# Designing an antibody Fv against ZapE

Target, the cell division protein ZapE from Gammaproteobacteria: MTINHRRLPVRKKADNVIWMDFAVLFDGPRATSDYIELAEQYAVIIVSDLPVLNEESENPARRFLNFVDELYDQKVQLILSTDVALEKVYQGNTLKFEFVRVRSRLNEMQTPAYLAA

Starting Fv, with heavy chain (HC) and light chain (LC) each numbered sequentially: VH: QVQLVQSGGEVKKPGASVKVSCKASGYTITNYDTSWVRQAPGQGLEWMGWILGKVNMIKYAQKVQGRVSMTIDTHTSTANMELRSLRSDDTAVYYCAKNGFNFFRASEEGGIDVWGQGTTVTVSS VL: DVVMTQSPLSLPVTLGQPASISCRSSQSLDHPDYITDLSWFQQRPGQSPRRLIYKISNRDSGVPDRFSGSGSGTDFTLKISRVEAEDVGVYYCMQDGPDTDTFGGGTKVEIK

Predicted structure:
């Protein structure tokens, strides 16, 4: 699909659900406006292959933080696929405090109160 | 080994409903799409929809939209398809099939890779 | 909405001779916005379909090397280099993309 005149390879989509790989969303240059538009169009977003993020991936990590913040603000359900516990996803130094907040938001996003909104 | 075993054939009257079950073994059913495909006598294959049980993500073919429901029972590793308001042109063999695409491995690809044995549904007055 | 058109509908072939089946899509499967796949299936009389080829040209496990797939864009081909008696059946192409899957109409291969 195309978001803000940029291509966004989609793995699967249905009604209000879309599924994409982590690399598609975060490895390349993406603006926060792209994430805003996704959050406006879909009630559930699935992201697969979430890697361990470290100092060599700070730009993807920053984009992921922005994405989670936008989904949280708009009450969009986020479903992640990863090989590691959420506590171990970020192994860098620059964003460690931001990732504390994001892990808290990701945990809240799994609660019945959040999912009911 | 991956295997899909379907429920037995059924004869129905127009206006009735039918439920076809499909038990998966040799893999975790929720990690892959389950597809439903039917084949009317002497005709080709017609895709009816798919379901990814992990997130209850479902797509139905337009021709059957509104009359079909697809579910996954993770406890029994069983996919179910219900078709309501049956018509004579719903007479077909109904197949469940596993998609080769794995929810957790973006590099694993391929459409339908394994099929069930088929379930004959006959709709006659 | 992708329509898959197969030709021919019926293909009588002499044993040991090659066979070629065409599949054409109504829109390009090389679409940069979608992850798409093209597969070929064989359905022998009275049996469920069996996958032969995935991702245009990859043979599935256990498929003899006389089967090969090729193509790009909108035009795809399944070839059988030397038809054997066990190859009798109907062959289908299928595209799968992000939302819907569609089959071609089928090509019946018969020994003449």
């Amino acid at each position: 699909m195309t978001i803000n005149h940029r291509r966004l390879p989609v793995r699967k989509k249905a009604d209000n659900v879309i599924w994409m790989d982590f690399a598609v969303l975060f490895d390349g240059p993406r603006a926060t406006s792209d994430y805003i538009e996704l959050a406006e169009q879909y009630a559930v977003i699935i992201v697969s292959d979430l890697p361990v993020l470290n100092e060599e991936s700070e730009n993807p990590a920053r984009r992921f933080l922005n994405f989670v913040d936008e989904l949280y603000d708009q009450k969009v359900q986020l479903i992640l696929s990863t090989d590691v516990a959420l506590e171990k996803v970020y192994q860098g130094n620059t964003l460690k405090f931001e990732f504390v907040r994001v892990r808290s938001r990701l945990n809240e996003m799994q609660t019945p109160a959040y999912l009911a909104a | 080994q991956v295997q899909l075993v379907q429920s037995g054939g059924e004869v129905k009257k127009p206006g009735a409903s039918v439920k076809v079950s499909c038990k998966a073994s040799g893999y975790t059913i929720t990690n892959y799409d389950t597809s439903w495909v039917r084949q009317a006598p002497g005709q080709g294959l017609e895709w009816m929809g798919w379901i990814l049980g992990k997130v209850n993500m479902i797509k139905y073919a337009q021709k059957v939209q509104g009359r079909v429901s697809m579910t996954i029972d993770t406890h029994t590793s069983t996919a179910n398809m219900e078709l309501r308001s049956l018509r004579s042109d719903d007479t077909a063999v109904y197949y469940c099939a596993k998609n080769g695409f794995n929810f957790f491995r973006a590099s694993e690809e391929g459409g339908i890779d394994v099929w069930g044995q088929g379930t004959t549904v006959t709709v006659s007055s | 909405d992708v329509v898959m058109t197969q030709s021919p509908l019926s293909l009588p072939v002499t044993l040991g001779q090659p066979a070629s089946i065409s599949c054409r899509s109504s829109q390009s499967l090389d679409h940069p916005d979608y992850i798409t796949d093209l597969s070929w299936f064989q359905q022998r009389p009275g049996q469920s379909p069996r996958r032969l080829i995935y991702k245009i040209s990859n043979r599935d496990s256990g498929v003899p090397d006389r089967f090969s797939g090729s193509g790009s864009g909108t035009d795809f081909t399944l070839k059988i280099s030397r038809v054997e008696a066990e190859d009798v059946g109907v062959y289908y192409c299928m595209q799968d993309g992000p939302d819907t899957d569609t089959f071609g109409g089928g090509t019946k291969v018969e020994i003449k």

All structures and effects described here are model predictions, and none has been checked by experiment.

## HC F103W + HC E109R + LC D33S + LC P98T

This variant, with substitutions in CDR-H3, CDR-L1 and CDR-L3, was a poorer predicted binder than the starting design. Neither could be placed reliably on the target, so there were no contacts to explain the difference. The starting design remained the incumbent.

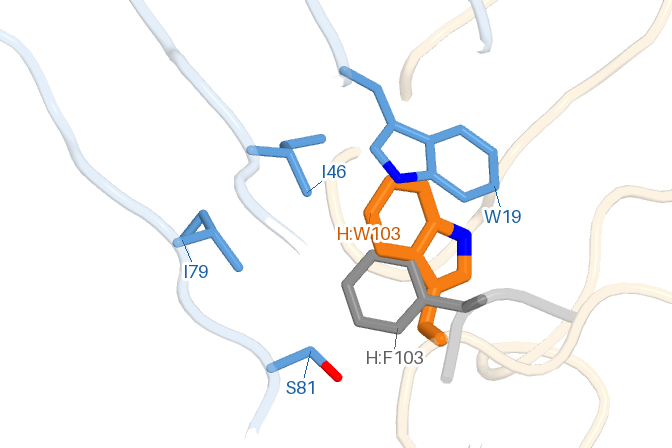
HC F103W is shown with target W19, I46, I79 and S81, with the old side chain gray, the new one orange and target residues blue. Dashes in these pictures mark polar contacts in a single prediction; a bond that most other predictions lack is treated as absent in the text.

## HC L52V + HC M57E

These CDR-H2 substitutions were predicted to weaken binding. They shortened one hydrophobic side chain and replaced another with an acid, but the binding mode stayed uncertain and the loss could not be traced to either. Both were dropped.

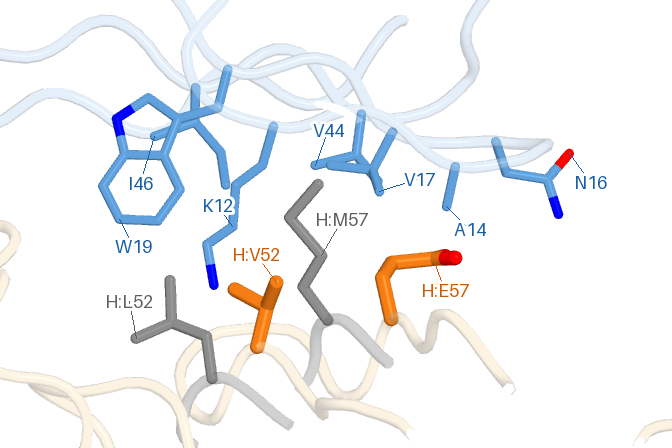
HC L52V + HC M57E is shown with target K12, A14, V17, W19, V44 and I46.

## HC R105K

Exchanging one basic residue for another in CDR-H3 left predicted binding about the same. The lysine only grazed target S81 and D83, and the arginine had no reliable pose for comparison. R105 stayed.

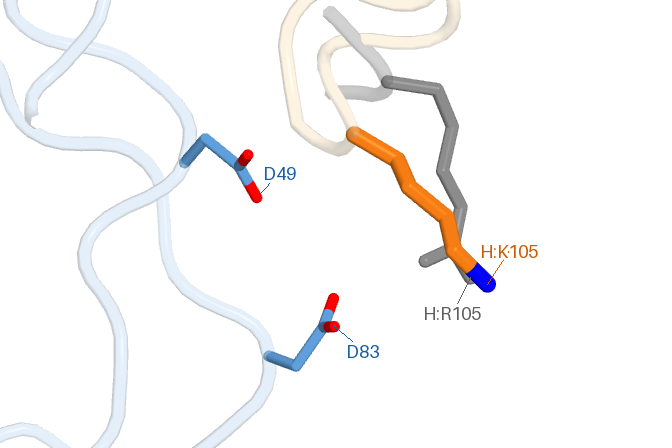
HC R105K is shown with target D49 and D83.

## HC D33Q

Predicted binding was stronger with this CDR-H1 substitution. Where the earlier design had no settled pose, HC Q33 now formed a hydrogen bond to target K12. Removing an acid near a lysine might seem unhelpful, but the longer, neutral glutamine may have been better placed to reach it. This variant became the incumbent.

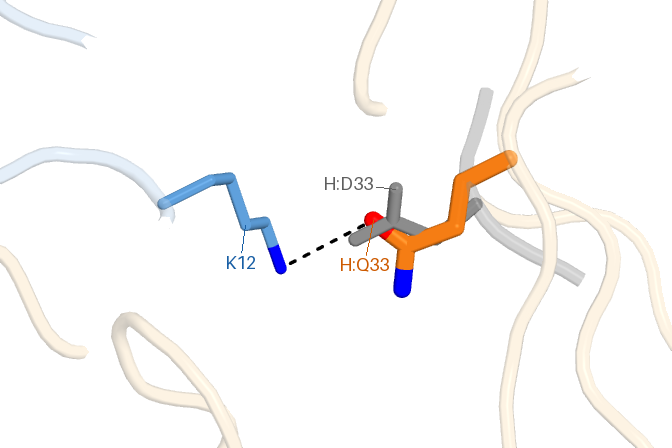
HC D33Q is shown with target K12.

## HC F101M + HC A106P + LC Y34V + LC D99E

The combination was a better predicted binder and was carried forward. In CDR-H3, M101 packed against target R11, K12 and W19, as the phenylalanine had. HC P106 kept the alanine's backbone hydrogen bond to R11 and its packing on R11 and W19, and also reached S48. LC V34 in CDR-L1 lay at the fringe, near target P9 and V10, while LC E99 in CDR-L3 rested on K13 much as the aspartate had.

Elsewhere, HC S107 gained a hydrogen bond to target R11, LC D96 formed a salt bridge with K12, and HC F103 shifted from I79 to I46. LC P98 lost its packing on K12. Proline restricts the backbone and may have steadied CDR-H3, although no substitution could be credited individually.

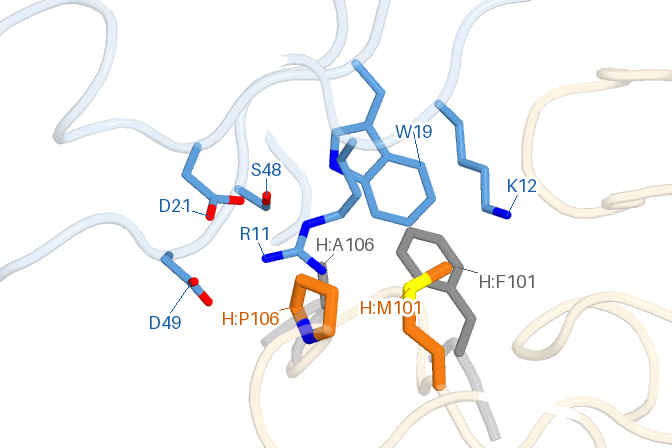
HC F101M + HC A106P is shown with target R11, K12, W19 and S48.

## LC P32Q

This CDR-L1 substitution made little difference to predicted binding. The proline had packed against target R7, whereas the glutamine merely brushed P9, and HC K59 picked up contact with A14. The proline's packing therefore seemed dispensable. The incumbent was unchanged.

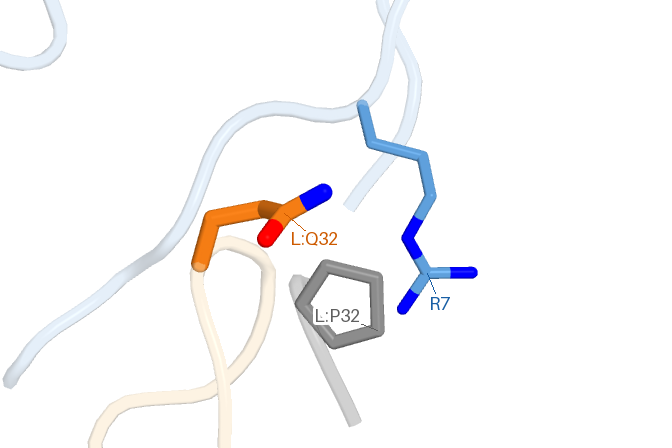
LC P32Q is shown with target R7.

## HC F104L + LC G97E

Predicted binding was weaker with this pair, which was discarded. HC F104 in CDR-H3 had lain against target T82 and D83, but the leucine made only glancing contact with S81. In CDR-L3, LC E97 lost the backbone hydrogen bond that the glycine had made to target K12.

HC S107 also lost its hydrogen bonds to target R11 and D49, and LC D33 its salt bridge with R7. New packing by HC K59 on A14 and LC P98 on K12 apparently did not compensate for these polar losses.

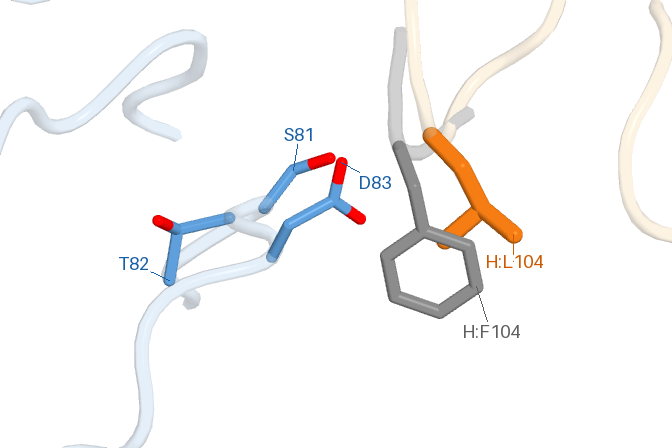
HC F104L is shown with target S81, T82 and D83.

## HC F103W + HC E108D + LC P32Q + LC P98E

Together these substitutions were predicted to strengthen binding, and the variant became the incumbent. HC F103 had packed on target W19, I46 and S81. The tryptophan kept those contacts, extended to I79 and L80, and added a backbone hydrogen bond to S48. Its larger ring plausibly suited this mostly hydrophobic patch of strand residues.

LC E98 retained the proline's main-chain hydrogen bond with target K13 and added a salt bridge to that lysine, packing on V10 and a hydrogen bond to the M1 backbone. HC D108 and LC Q32 made no persistent contact. Nearby, LC D101 paired with target K12, HC V55 packed on V44, and HC F104 traded its packing on T82 for a backbone hydrogen bond to S81. HC Q33 and M101 lost their respective hydrogen bond and packing with K12.

HC W103 and LC E98 were the likeliest contributors, though neither was tested alone. F103W had also been part of the first, poorer variant, so its value may have depended on context.

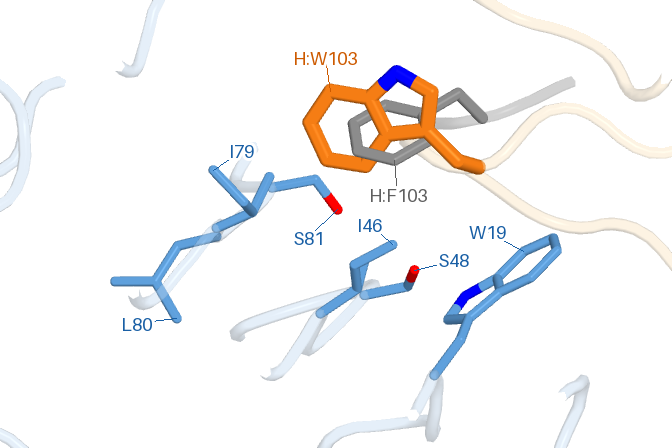
HC F103W is shown with target W19, I46, S48, I79, L80 and S81.

## LC G97Q

This single CDR-L3 substitution gave a much poorer predicted binder. The glycine had made a backbone hydrogen bond to target K12, and with glutamine the Fv no longer docked convincingly. The position was evidently sensitive, but the contacts did not reveal why. The incumbent stood.

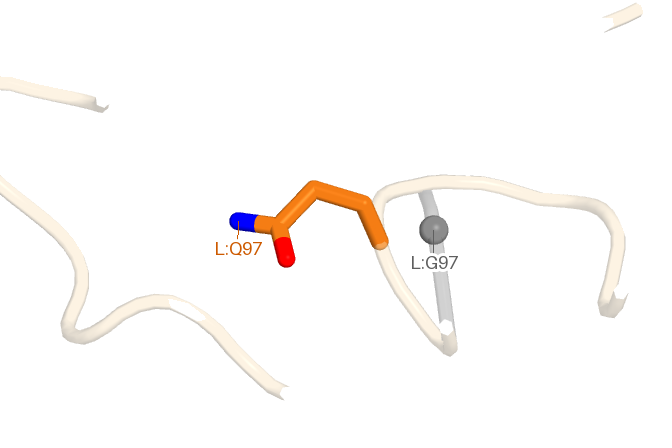
LC G97Q is shown with the variant laid onto the earlier design's pose, with no target residue close enough to be drawn.

## HC V55L + LC E99D

Although chemically conservative, these substitutions were predicted to weaken binding greatly. HC V55 in CDR-H2 had packed on target V44 and I79, whereas the leucine sat against W19 and I46, which HC W103 contacted in the incumbent. LC D99 still touched target K13 but lacked the salt bridge that the glutamate had by then formed, perhaps because it was a methylene shorter.

Contacts of HC M57 with target A14 and of LC D33 with R7 were also lost. Side-chain length may have mattered at either site, and neither change was kept.

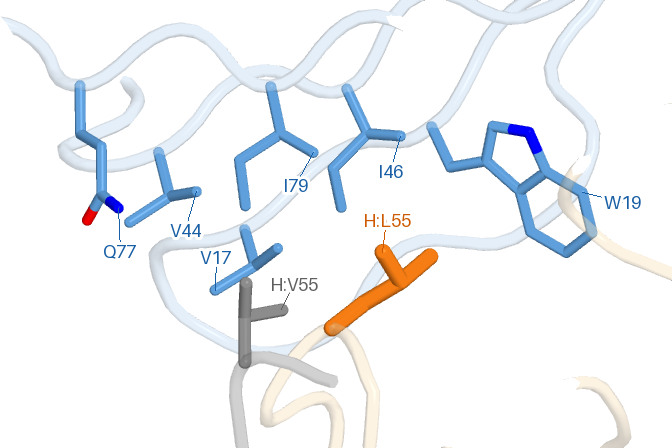
HC V55L is shown with target W19, V44, I46 and I79.

## HC W50N + LC D33W + LC G97S + LC D101E

This variant was a poorer predicted binder and was set aside. HC W50 in CDR-H2 had packed against target K12, which the smaller asparagine scarcely reached. LC E101 in CDR-L3 lost the aspartate's salt bridge to the same lysine, although LC S97 preserved its backbone hydrogen bond. In CDR-L1, LC W33 kept contact with target P9 but gave up the packing and salt bridge with R7.

HC L52 and M101 also came away from target W19, and HC M57 from A14. A looser hold on K12 and R7 was a plausible cause, but the substitutions could not be separated.

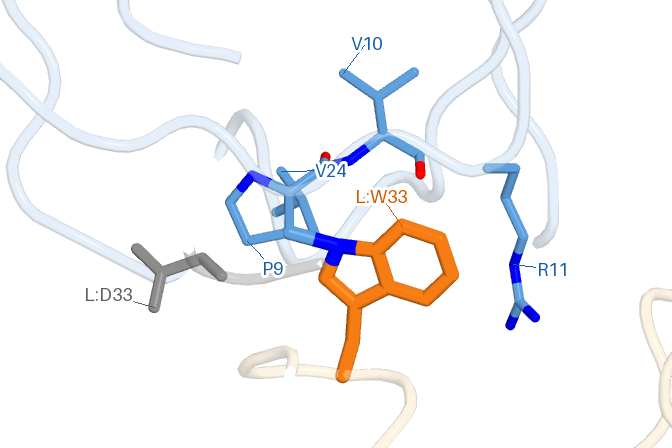
LC D33W is shown with target P9, V10 and R11, with the old binder laid onto the new pose.

## HC K54I

Predicted binding was essentially unchanged by this CDR-H2 substitution. The lysine had grazed target I79, and the isoleucine grazed both I46 and I79. Added hydrophobicity probably offered little with so slight a contact, and K54 was retained.

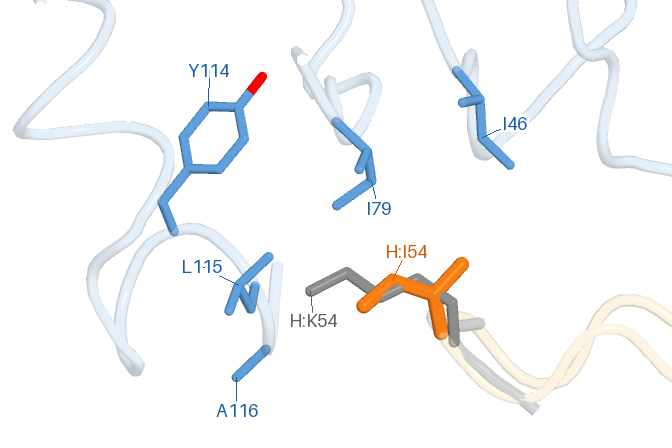
HC K54I is shown with target I46 and I79.

## HC W50R + LC G97T

This pair was about as good a predicted binder as the incumbent, which stayed in place. HC R50 still packed on target K12, though it brought a like charge close to it, and LC T97 kept the backbone hydrogen bond to K12. HC L52 lost contact with target W19, and HC M57 with K13 and A14. The contacts did not explain why these apparent costs had so little effect, but position 97 could evidently accept a side chain in this setting.

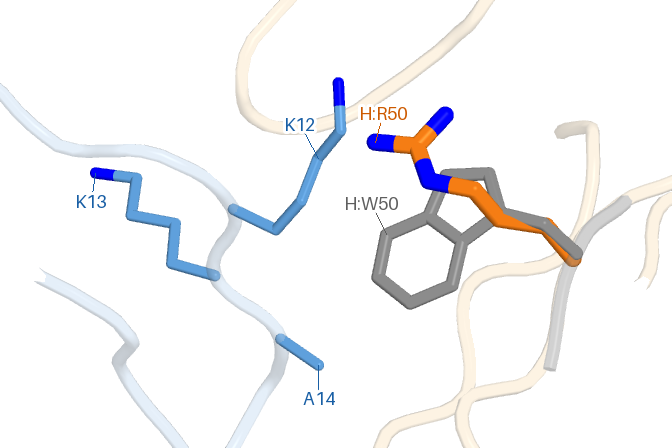
HC W50R is shown with target K12, K13 and A14.

## HC F104T + LC D33E + LC E98Q + LC D101H

Predicted binding was far weaker, and the variant was rejected. No dependable pose remained. In the incumbent, LC D33, E98 and D101 had formed salt bridges with target R7, K13 and K12, respectively, and HC F104 had a backbone hydrogen bond to S81. Removing the acids at LC 98 and 101 probably reduced complementarity to the target's lysines, although the other substitutions may have contributed.

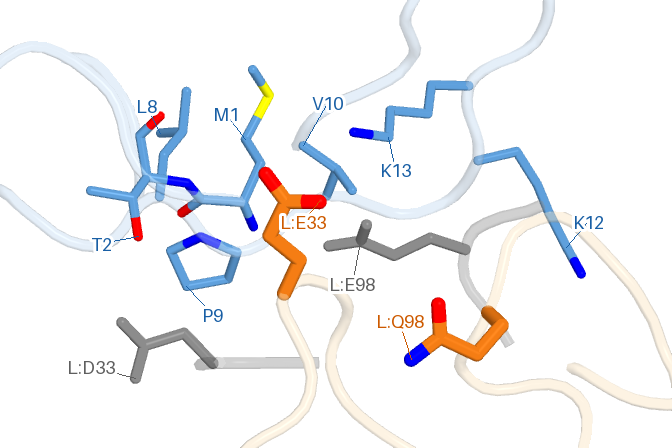
LC D33E + LC E98Q is shown with target M1, P9, V10, K12 and K13, with the variant laid onto the earlier design's pose.

## HC F104R + LC G97D

The pair was predicted to strengthen binding and became the incumbent. HC R104 kept the backbone hydrogen bond to target S81 and added packing against it. LC D97 maintained the backbone hydrogen bond to K12. HC K54 gained packing on target I79, while HC L52 lost W19 and LC E98 lost its bond to M1.

Another acid near the target's lysines may have helped, but D97 formed no salt bridge, and glutamate here had been part of a poorer variant. The modest contact changes did not identify which substitution mattered.

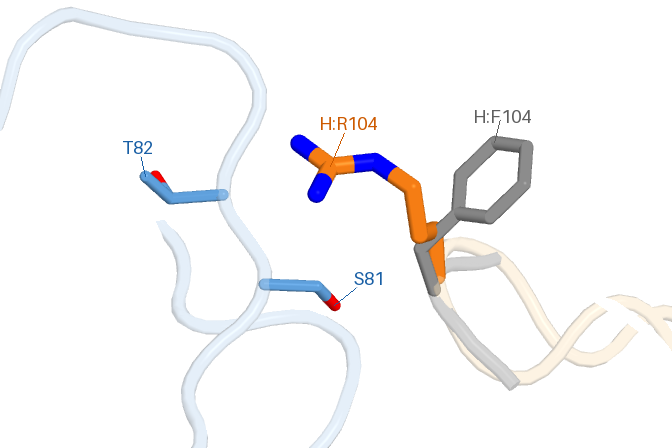
HC F104R is shown with target S81 and T82.

## HC R104D + HC P106R

These CDR-H3 substitutions produced a much poorer predicted binder and were not kept. HC D104 retained the backbone hydrogen bond to target S81 but no longer packed on it. HC P106 had nestled against target R11, W19 and S48, whereas the arginine only skimmed R11, D21 and D49, forming no salt bridge with those acids. HC M57 also lost target I18. Losing the compact proline was a plausible cause, though the charge reversal at 104 could have shared responsibility.

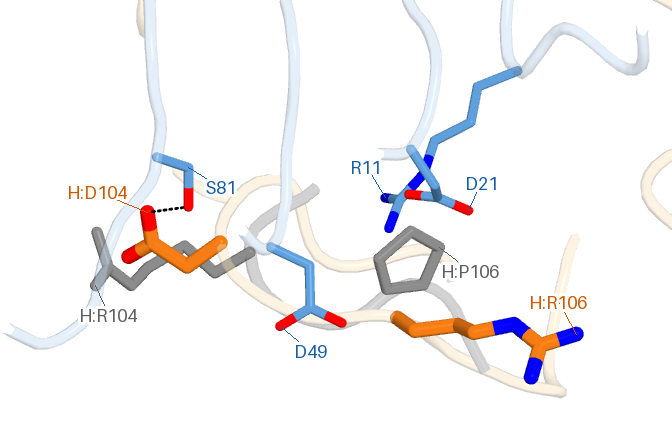
HC R104D + HC P106R is shown with target R11, D21, D49 and S81, with the old binder laid onto the new pose.

## The final design

The best design was the HC F104R + LC G97D variant, a far better predicted binder than the start, with a confidently modelled interface. It carried HC D33Q + F101M + F103W + F104R + A106P + E108D and LC P32Q + Y34V + G97D + P98E + D99E.

Final sequence: VH: QVQLVQSGGEVKKPGASVKVSCKASGYTITNYQTSWVRQAPGQGLEWMGWILGKVNMIKYAQKVQGRVSMTIDTHTSTANMELRSLRSDDTAVYYCAKNGMNWRRPSDEGGIDVWGQGTTVTVSS VL: DVVMTQSPLSLPVTLGQPASISCRSSQSLDHQDVITDLSWFQQRPGQSPRRLIYKISNRDSGVPDRFSGSGSGTDFTLKISRVEAEDVGVYYCMQDDEETDTFGGGTKVEIK

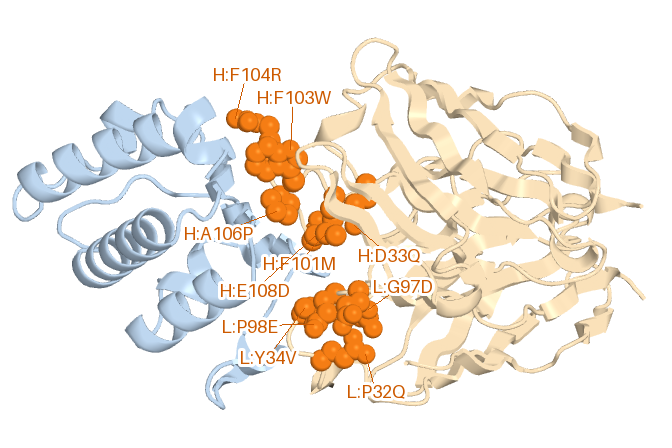
The whole final complex is shown with the target pale blue, the binder pale orange and side chains that differ from the start as orange spheres.

## What the predictions favored

On the target's basic stretch, the predictions favored acidic LC side chains: D33 against R7, D96 and D101 against K12, and E98 and E99 against K13. LC 97 and 98 added backbone hydrogen bonds, while HC Q33 and W50 packed around K12 and LC I35 lay against R11.

On the target's strands, they favored hydrophobic HC side chains of suitable size: a large aromatic at 103 over W19, I46 and I79, valine at 55 against V44, I46 and I79, methionines at 57 and 101 against K12 to A14, V17 and I18 and against R11 and W19, respectively, and a compact proline at 106. At the edge, HC R104 bonded through its backbone to S81, and HC R105 paired with D83.

The predictions disfavored glutamine at LC 97, as well as combinations that removed or resized the LC acids, enlarged HC 55 or put arginine at HC 106. Because most substitutions came in groups, these preferences were better supported as a pattern than position by position.